# A nanobody against a spider MADF domain

The surface this nanobody covers belongs to a MADF domain-containing protein from Araneus ventricosus. It is a largely helical patch, with exposed hydrophobic side chains flanked by acidic ones. All structures and binding outcomes here are computed predictions, not assay results.

Target sequence: MACKFDVTVLCELVEARPCLWDKRSASYKNEVVRERSWEEIFTFLDDEYDAKTSSEKKETGEKIMNKWTNIRDAFIRSLKSKSGQAAKKKLHLS

Starting nanobody: QVQLQESGGGLVQAGGSLRLSCAASGSISSSDIMGWYRQAPGKQREFVAISRKDRTAPAGSVKGRFTISRDNAKNTVYLQMNSLEPEDTAVYYCNVRTDSGDYWGQGTQVTVSA

Predicted complex (target, then binder):
Amino acid sequence: MACKFDVTVLCELVEARPCLWDKRSASYKNEVVRERSWEEIFTFLDDEYDAKTSSEKKETGEKIMNKWTNIRDAFIRSLKSKSGQAAKKKLHLS
Amino acid sequence: QVQLQESGGGLVQAGGSLRLSCAASGSISSSDIMGWYRQAPGKQREFVAISRKDRTAPAGSVKGRFTISRDNAKNTVYLQMNSLEPEDTAVYYCNVRTDSGDYWGQGTQVTVSA
């Protein structure tokens, strides 16, 4: 079973890995670096990840990556409001 | 209820090292997240590093220089800070996240002189 975590922890784990969000990072388009970075996040969040089968690892990874996509999309939607710049800076730095 | 006590802050010259400690009292599991944040004057609080069990995640800006470590038997988390730069100057806060809440220490000042 995937570990318990909240939105803030996932955001911090992604923030720690610029290849996953900073288009100006040299590693942003490096698929190997990005994949390794995601594996580190999965391992951090899920104690059982390393012992899982390949199919279970894929399922766990997809759930976490989908959650990140939903968070990012919601954040982007909030930037289209009057307070979007402050919210973007706060999310990026917290 | 969790209470946190930071120690180890102080004044150090650029290039130097400091080790911060944070002792937690109360019910803490190795599955709870312990971490370090910092806030420089005029800036928002910034994520520095978090740890869960034997896993760690340092922020990209401090990766390679700062190391978080944890002694679960003592409910204590450490931040080893090497190669310190003036821009690392901030109040450093310990944080613990549990199912029952999010707990913060009072902060410890770290000042890095040029």

Numbering runs sequentially along each chain rather than following an antibody scheme. Each variant is built on and compared with the incumbent, the best design so far.

## CDR2 along the target's Phe44

R52H, compared with the starting design, is predicted to reduce affinity sharply. The binder's Arg52 lies against the target's Phe44, hydrogen-bonds to its backbone and forms a salt bridge with Asp47. With histidine, no reliable complex emerges. Being shorter and mostly uncharged, it probably cannot do all three jobs.

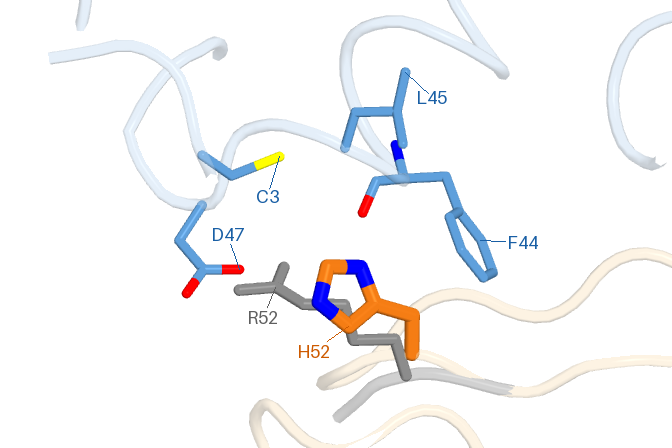
R52H overlaid on the earlier pose near target Phe44, Leu45 and Asp47, with the old side chain gray, the new one orange and target residues blue. The close-ups each come from a single predicted structure, whose polar contacts are dashed; the description keeps to bonds found in a majority of the models.

I'd call I50M/S51Y/T56Y neutral for predicted binding. The binder's Ile50 rests on the target's Leu13 and Phe44, and methionine also reaches Val9 and Glu12. Positions 51 and 56 only graze Phe44, before and after. Binder Arg55 and Pro58 gain hydrogen bonds, while binder Phe47 loses its packing against target Glu12. The extra contacts bring no net benefit, so the starting design stays.

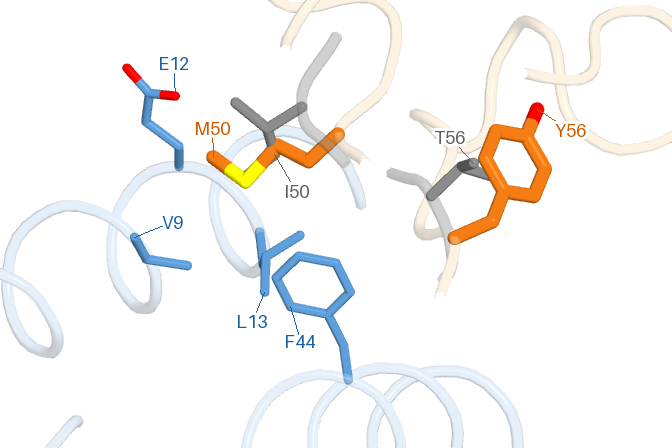
I50M and T56Y with target Val9, Glu12, Leu13 and Phe44.

For R55L, the prediction is no real effect on binding. Leucine keeps the arginine's packing against the target's Thr43 and Phe44 but gives up a hydrogen bond to the Thr43 backbone. Nonpolar contact may be what matters here. Elsewhere, binder Asp102 comes near the like-charged target Asp6. The mutation is not kept.

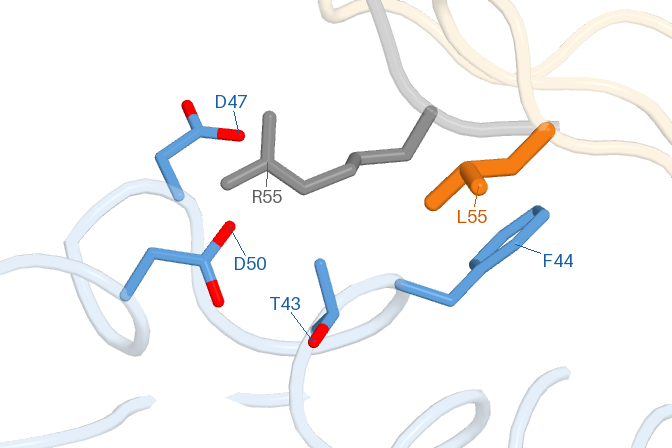
R55L with target Thr43, Phe44, Asp47 and Asp50.

The modelled grip of the P58E variant tightens, making it the new incumbent. Proline and glutamate both merely brush the target's Ala16, so the contacts don't explain the gain.

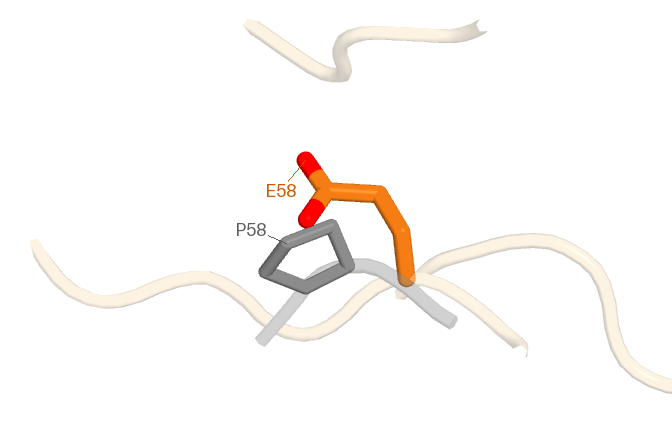
P58E, with no target residue close enough to draw.

With R52K engineered in, the target is expected to find the binder an essentially unchanged partner. Lysine reproduces the packing on target Phe44, the backbone hydrogen bond and the Asp47 salt bridge. A long, flexible, positive side chain seems sufficient, but the incumbent keeps its arginine.

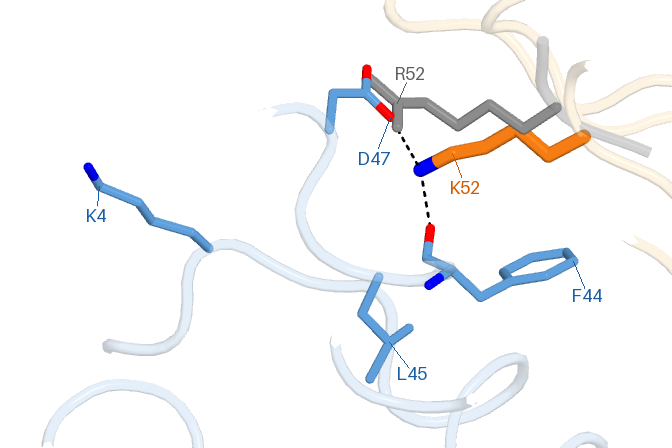
R52K with target Lys4, Phe44, Leu45 and Asp47.

R52Y/K53N is predicted to cut affinity heavily, and yields no dependable pose. The binder's Arg52 and Lys53 both pair with the target's Asp47, and neither replacement is charged. Losing both salt bridges is a plausible cause, though the mutations can't be judged separately here.

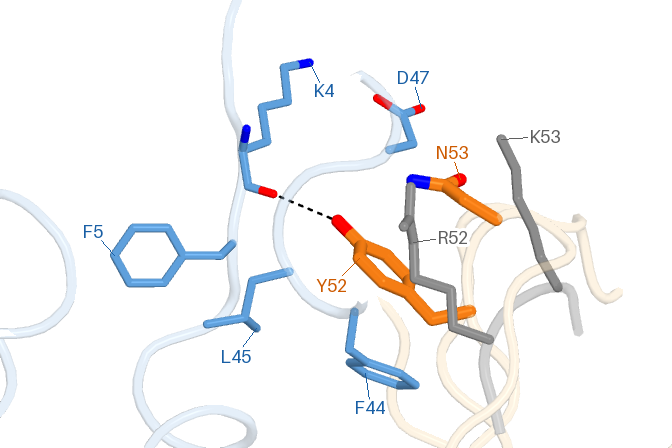
R52Y/K53N with target Lys4, Phe5, Phe44, Leu45 and Asp47.

## The CDR loops around the hydrophobic patch

I'd call S51V/D99A a predicted winner, and it becomes the incumbent. Valine, like serine, only skims the target's Phe44, while Ala99 in CDR3 gives up a salt bridge to target Lys4. Other contacts shift: binder Ser31 hydrogen-bonds to target Asp47, Arg52 adds a hydrogen bond to the target's Leu45 backbone, and Arg55 switches its salt bridge from target Asp47 to Asp50. The loops may be settling better, but neither mutation can take the credit alone.

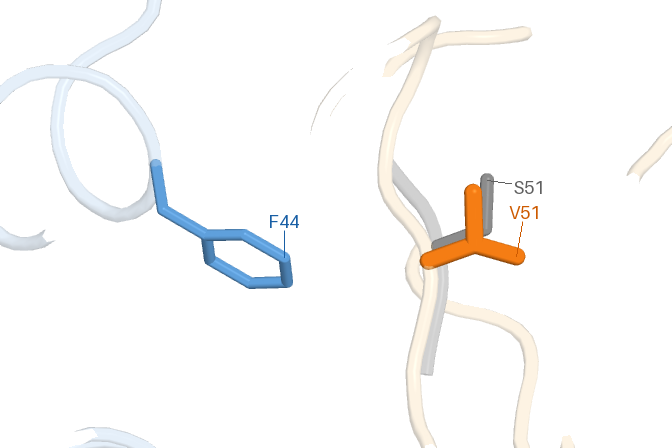
S51V beside target Phe44.

For I50F/V51P/E58G, the computed verdict is strongly unfavorable, with no trustworthy binding mode. Phenylalanine may crowd the space Ile50 fills against the target's Leu13 and Phe44. Proline and glycine, at positions with little target contact, could also disturb the loop's backbone. Any of these might be responsible.

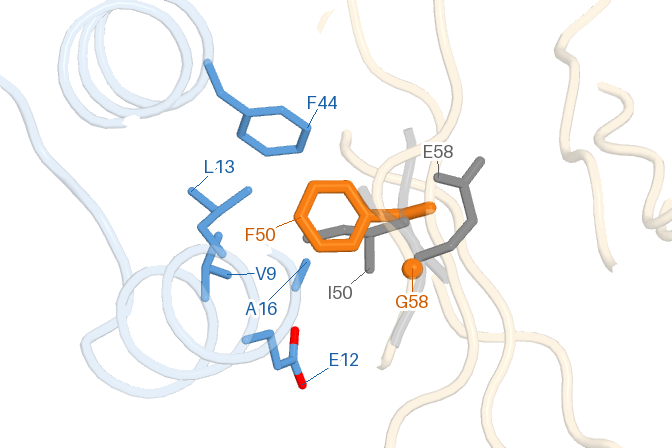
I50F and E58G overlaid on the earlier pose, with target Val9, Glu12, Leu13, Ala16 and Phe44.

The predicted grip of the V51S/R52K/E58P variant loosens greatly. Lys52 still lies against the target's Phe44, but lacks the arginine's hydrogen bonds and Asp47 salt bridge. New backbone hydrogen bonds to target Ala16 and Arg17 evidently don't compensate. Since R52K alone was tolerated earlier, I suspect that restoring the original residues at 51 and 58 leaves the lysine poorly placed.

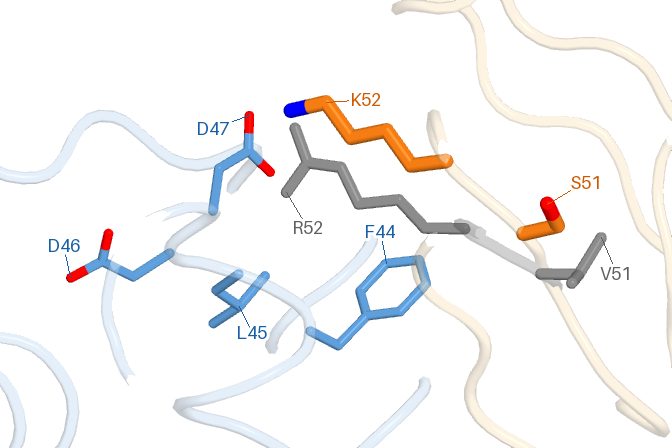
R52K and V51S with target Phe44, Leu45, Asp46 and Asp47.

Put E58Y into the incumbent, and the target is expected to find it a looser partner. Glutamate's glancing contact with target Ala16 becomes an equally faint one with Arg17, which explains little. Glutamate has now outdone both proline and tyrosine, perhaps through longer-range electrostatics.

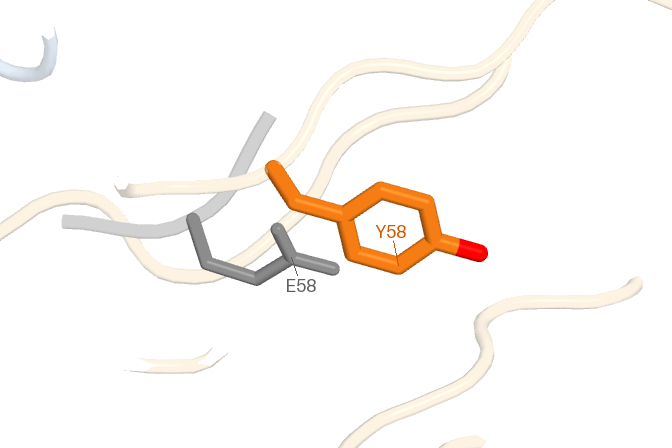
E58Y, with no target residue near enough to show.

I50D is predicted to reduce affinity drastically, leaving no credible complex. It replaces a hydrocarbon side chain on the target's Leu13 and Phe44 with a carboxylate. Burying that charge on a greasy surface, near the target's acidic Glu12, is probably too costly.

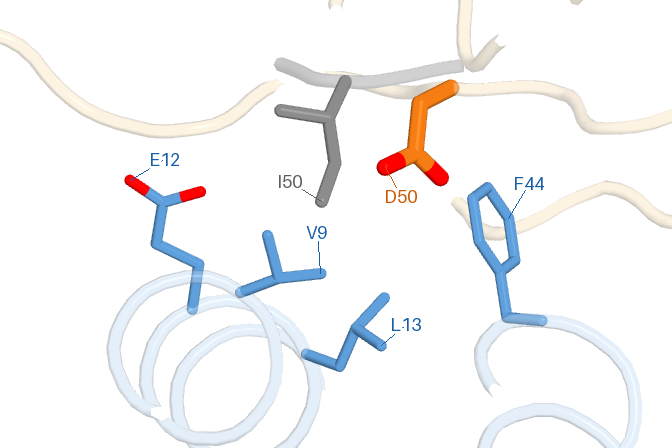
I50D with target Val9, Glu12, Leu13 and Phe44.

## CDR2 and CDR3 at the acidic margins

I'd call R52K/R55M/D102S a winner for computed binding, and it takes over as incumbent. Lys52 keeps the Phe44 contacts and Asp47 salt bridge on the target, losing the Leu45 hydrogen bond. Met55 still covers target Thr43 and Phe44, without the salt bridge to Asp50. Position 102 has no persistent contact either way, though removing its negative charge may ease repulsion from target Asp6. The gain belongs to the combination.

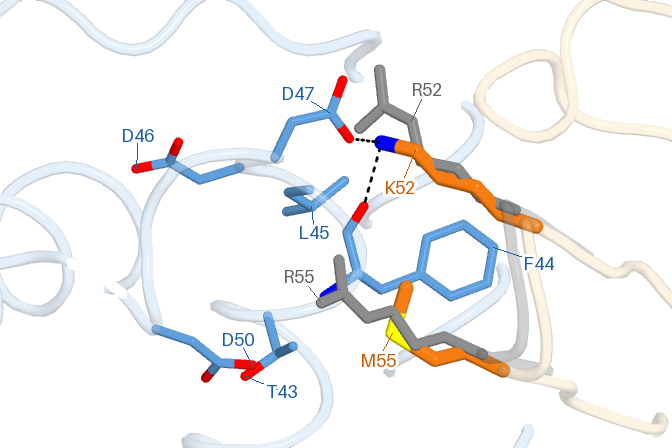
R52K and R55M with target Thr43, Phe44, Leu45, Asp46, Asp47 and Asp50.

I28V/R97K/A99E has no appreciable predicted effect and is set aside. The binder's Arg97 forms salt bridges with target Asp6 and Glu12 and leans on Val9, whereas lysine keeps only the Val9 contact. Positions 28 and 99 have no lasting target contact. Those salt bridges may contribute less than they appear to, unless the other mutations offset their loss.

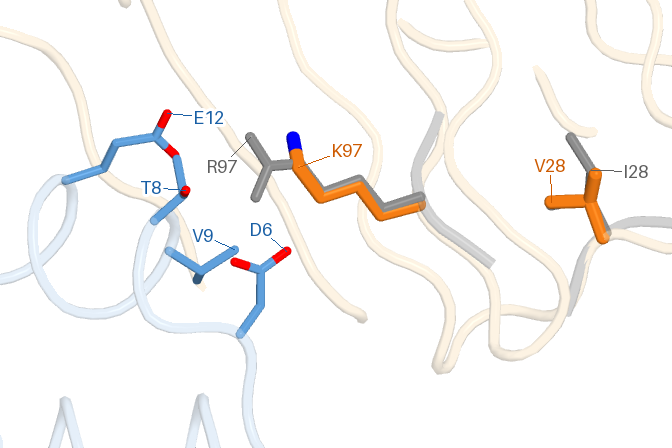
R97K and I28V with target Asp6, Thr8, Val9 and Glu12.

## CDR2 over the target's Leu13, Phe44 and Asp47

The modelled grip of the I50W/M55I variant loosens severely, and no convincing pose is found. Tryptophan may be too large for Ile50's place on target Leu13 and Phe44, and branched isoleucine may fit Thr43 and Phe44 less well than methionine. Both variants with an aromatic at 50 fare badly, though neither isolates it.

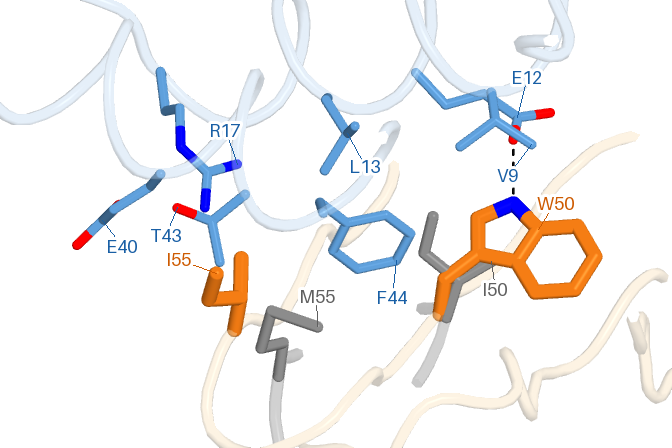
I50W/M55I with target Val9, Glu12, Leu13, Arg17, Glu40, Thr43 and Phe44.

With K52Y, the target is expected to find the binder a far looser partner, with no reliable docking arrangement. Tyrosine could in principle pack against target Phe44, but it cannot replace lysine's salt bridge to Asp47. Binder Lys53 is intact this time, so changing position 52 is enough to cause the drop.

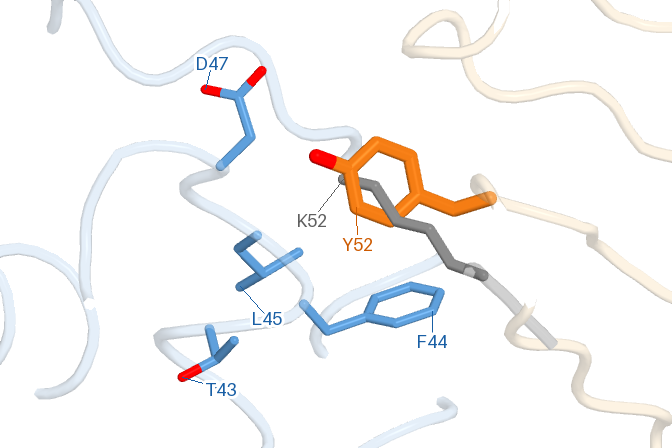
K52Y with target Thr43, Phe44, Leu45 and Asp47.

S31A/V51A/K52H is predicted to lower affinity steeply, again without a well-defined complex. The binder's Ser31 and Val51 only brush target Asp47 and Phe44, respectively, while Lys52 engages both. Histidine is the likeliest cause, given its effect alone in the starting design.

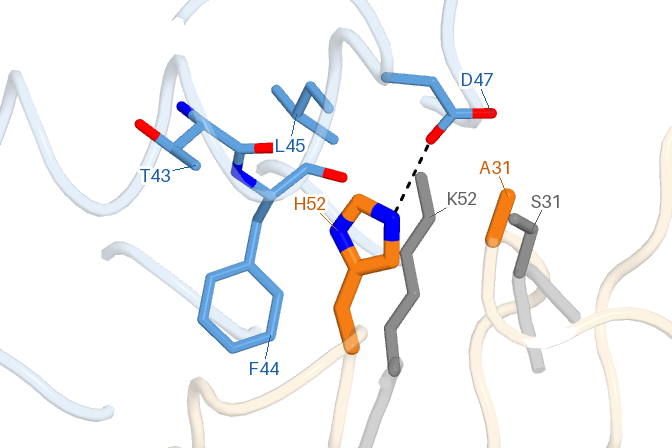
K52H and S31A with target Thr43, Phe44, Leu45 and Asp47.

## What the target wants

The best design carries S51V/R52K/R55M/P58E/D99A/D102S. It is predicted to bind far better than the starting nanobody, with a confidently modelled interface.

Final nanobody: QVQLQESGGGLVQAGGSLRLSCAASGSISSSDIMGWYRQAPGKQREFVAIVKKDMTAEAGSVKGRFTISRDNAKNTVYLQMNSLEPEDTAVYYCNVRTASGSYWGQGTQVTVSA

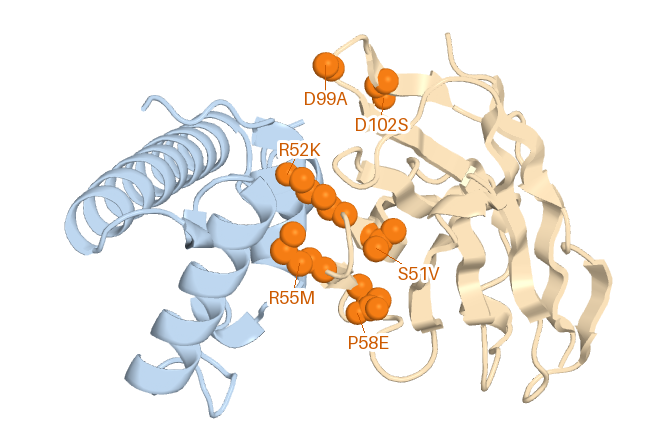
The final complex, with the target pale blue, the binder pale orange and side chains that differ from the start as orange spheres.

The predictions favor a binder that covers the target's Phe44 and Leu13 while offering positive charge to Asp47. Binder position 52 does best with lysine or arginine, which can pack against Phe44, hydrogen-bond to its backbone and reach Asp47 alongside Lys53. Position 50 suits a medium-sized hydrophobic residue, isoleucine or possibly methionine. Position 55 appears to need a nonpolar stretch over target Thr43 and Phe44, with charge optional.

Around that center, the binder's Ile33 meets target Val9 and Phe44, and its framework Tyr37 and Phe47 meet Glu12, though these positions go untested. Binder Arg97 pairs with target Asp6 and Glu12, but lysine seems tolerable. Glutamate is favored at binder position 58, and valine at 51 has more tentative support.

The predictions argue against histidine or tyrosine at binder position 52, aspartate and probably large aromatics at 50, and tyrosine at 58.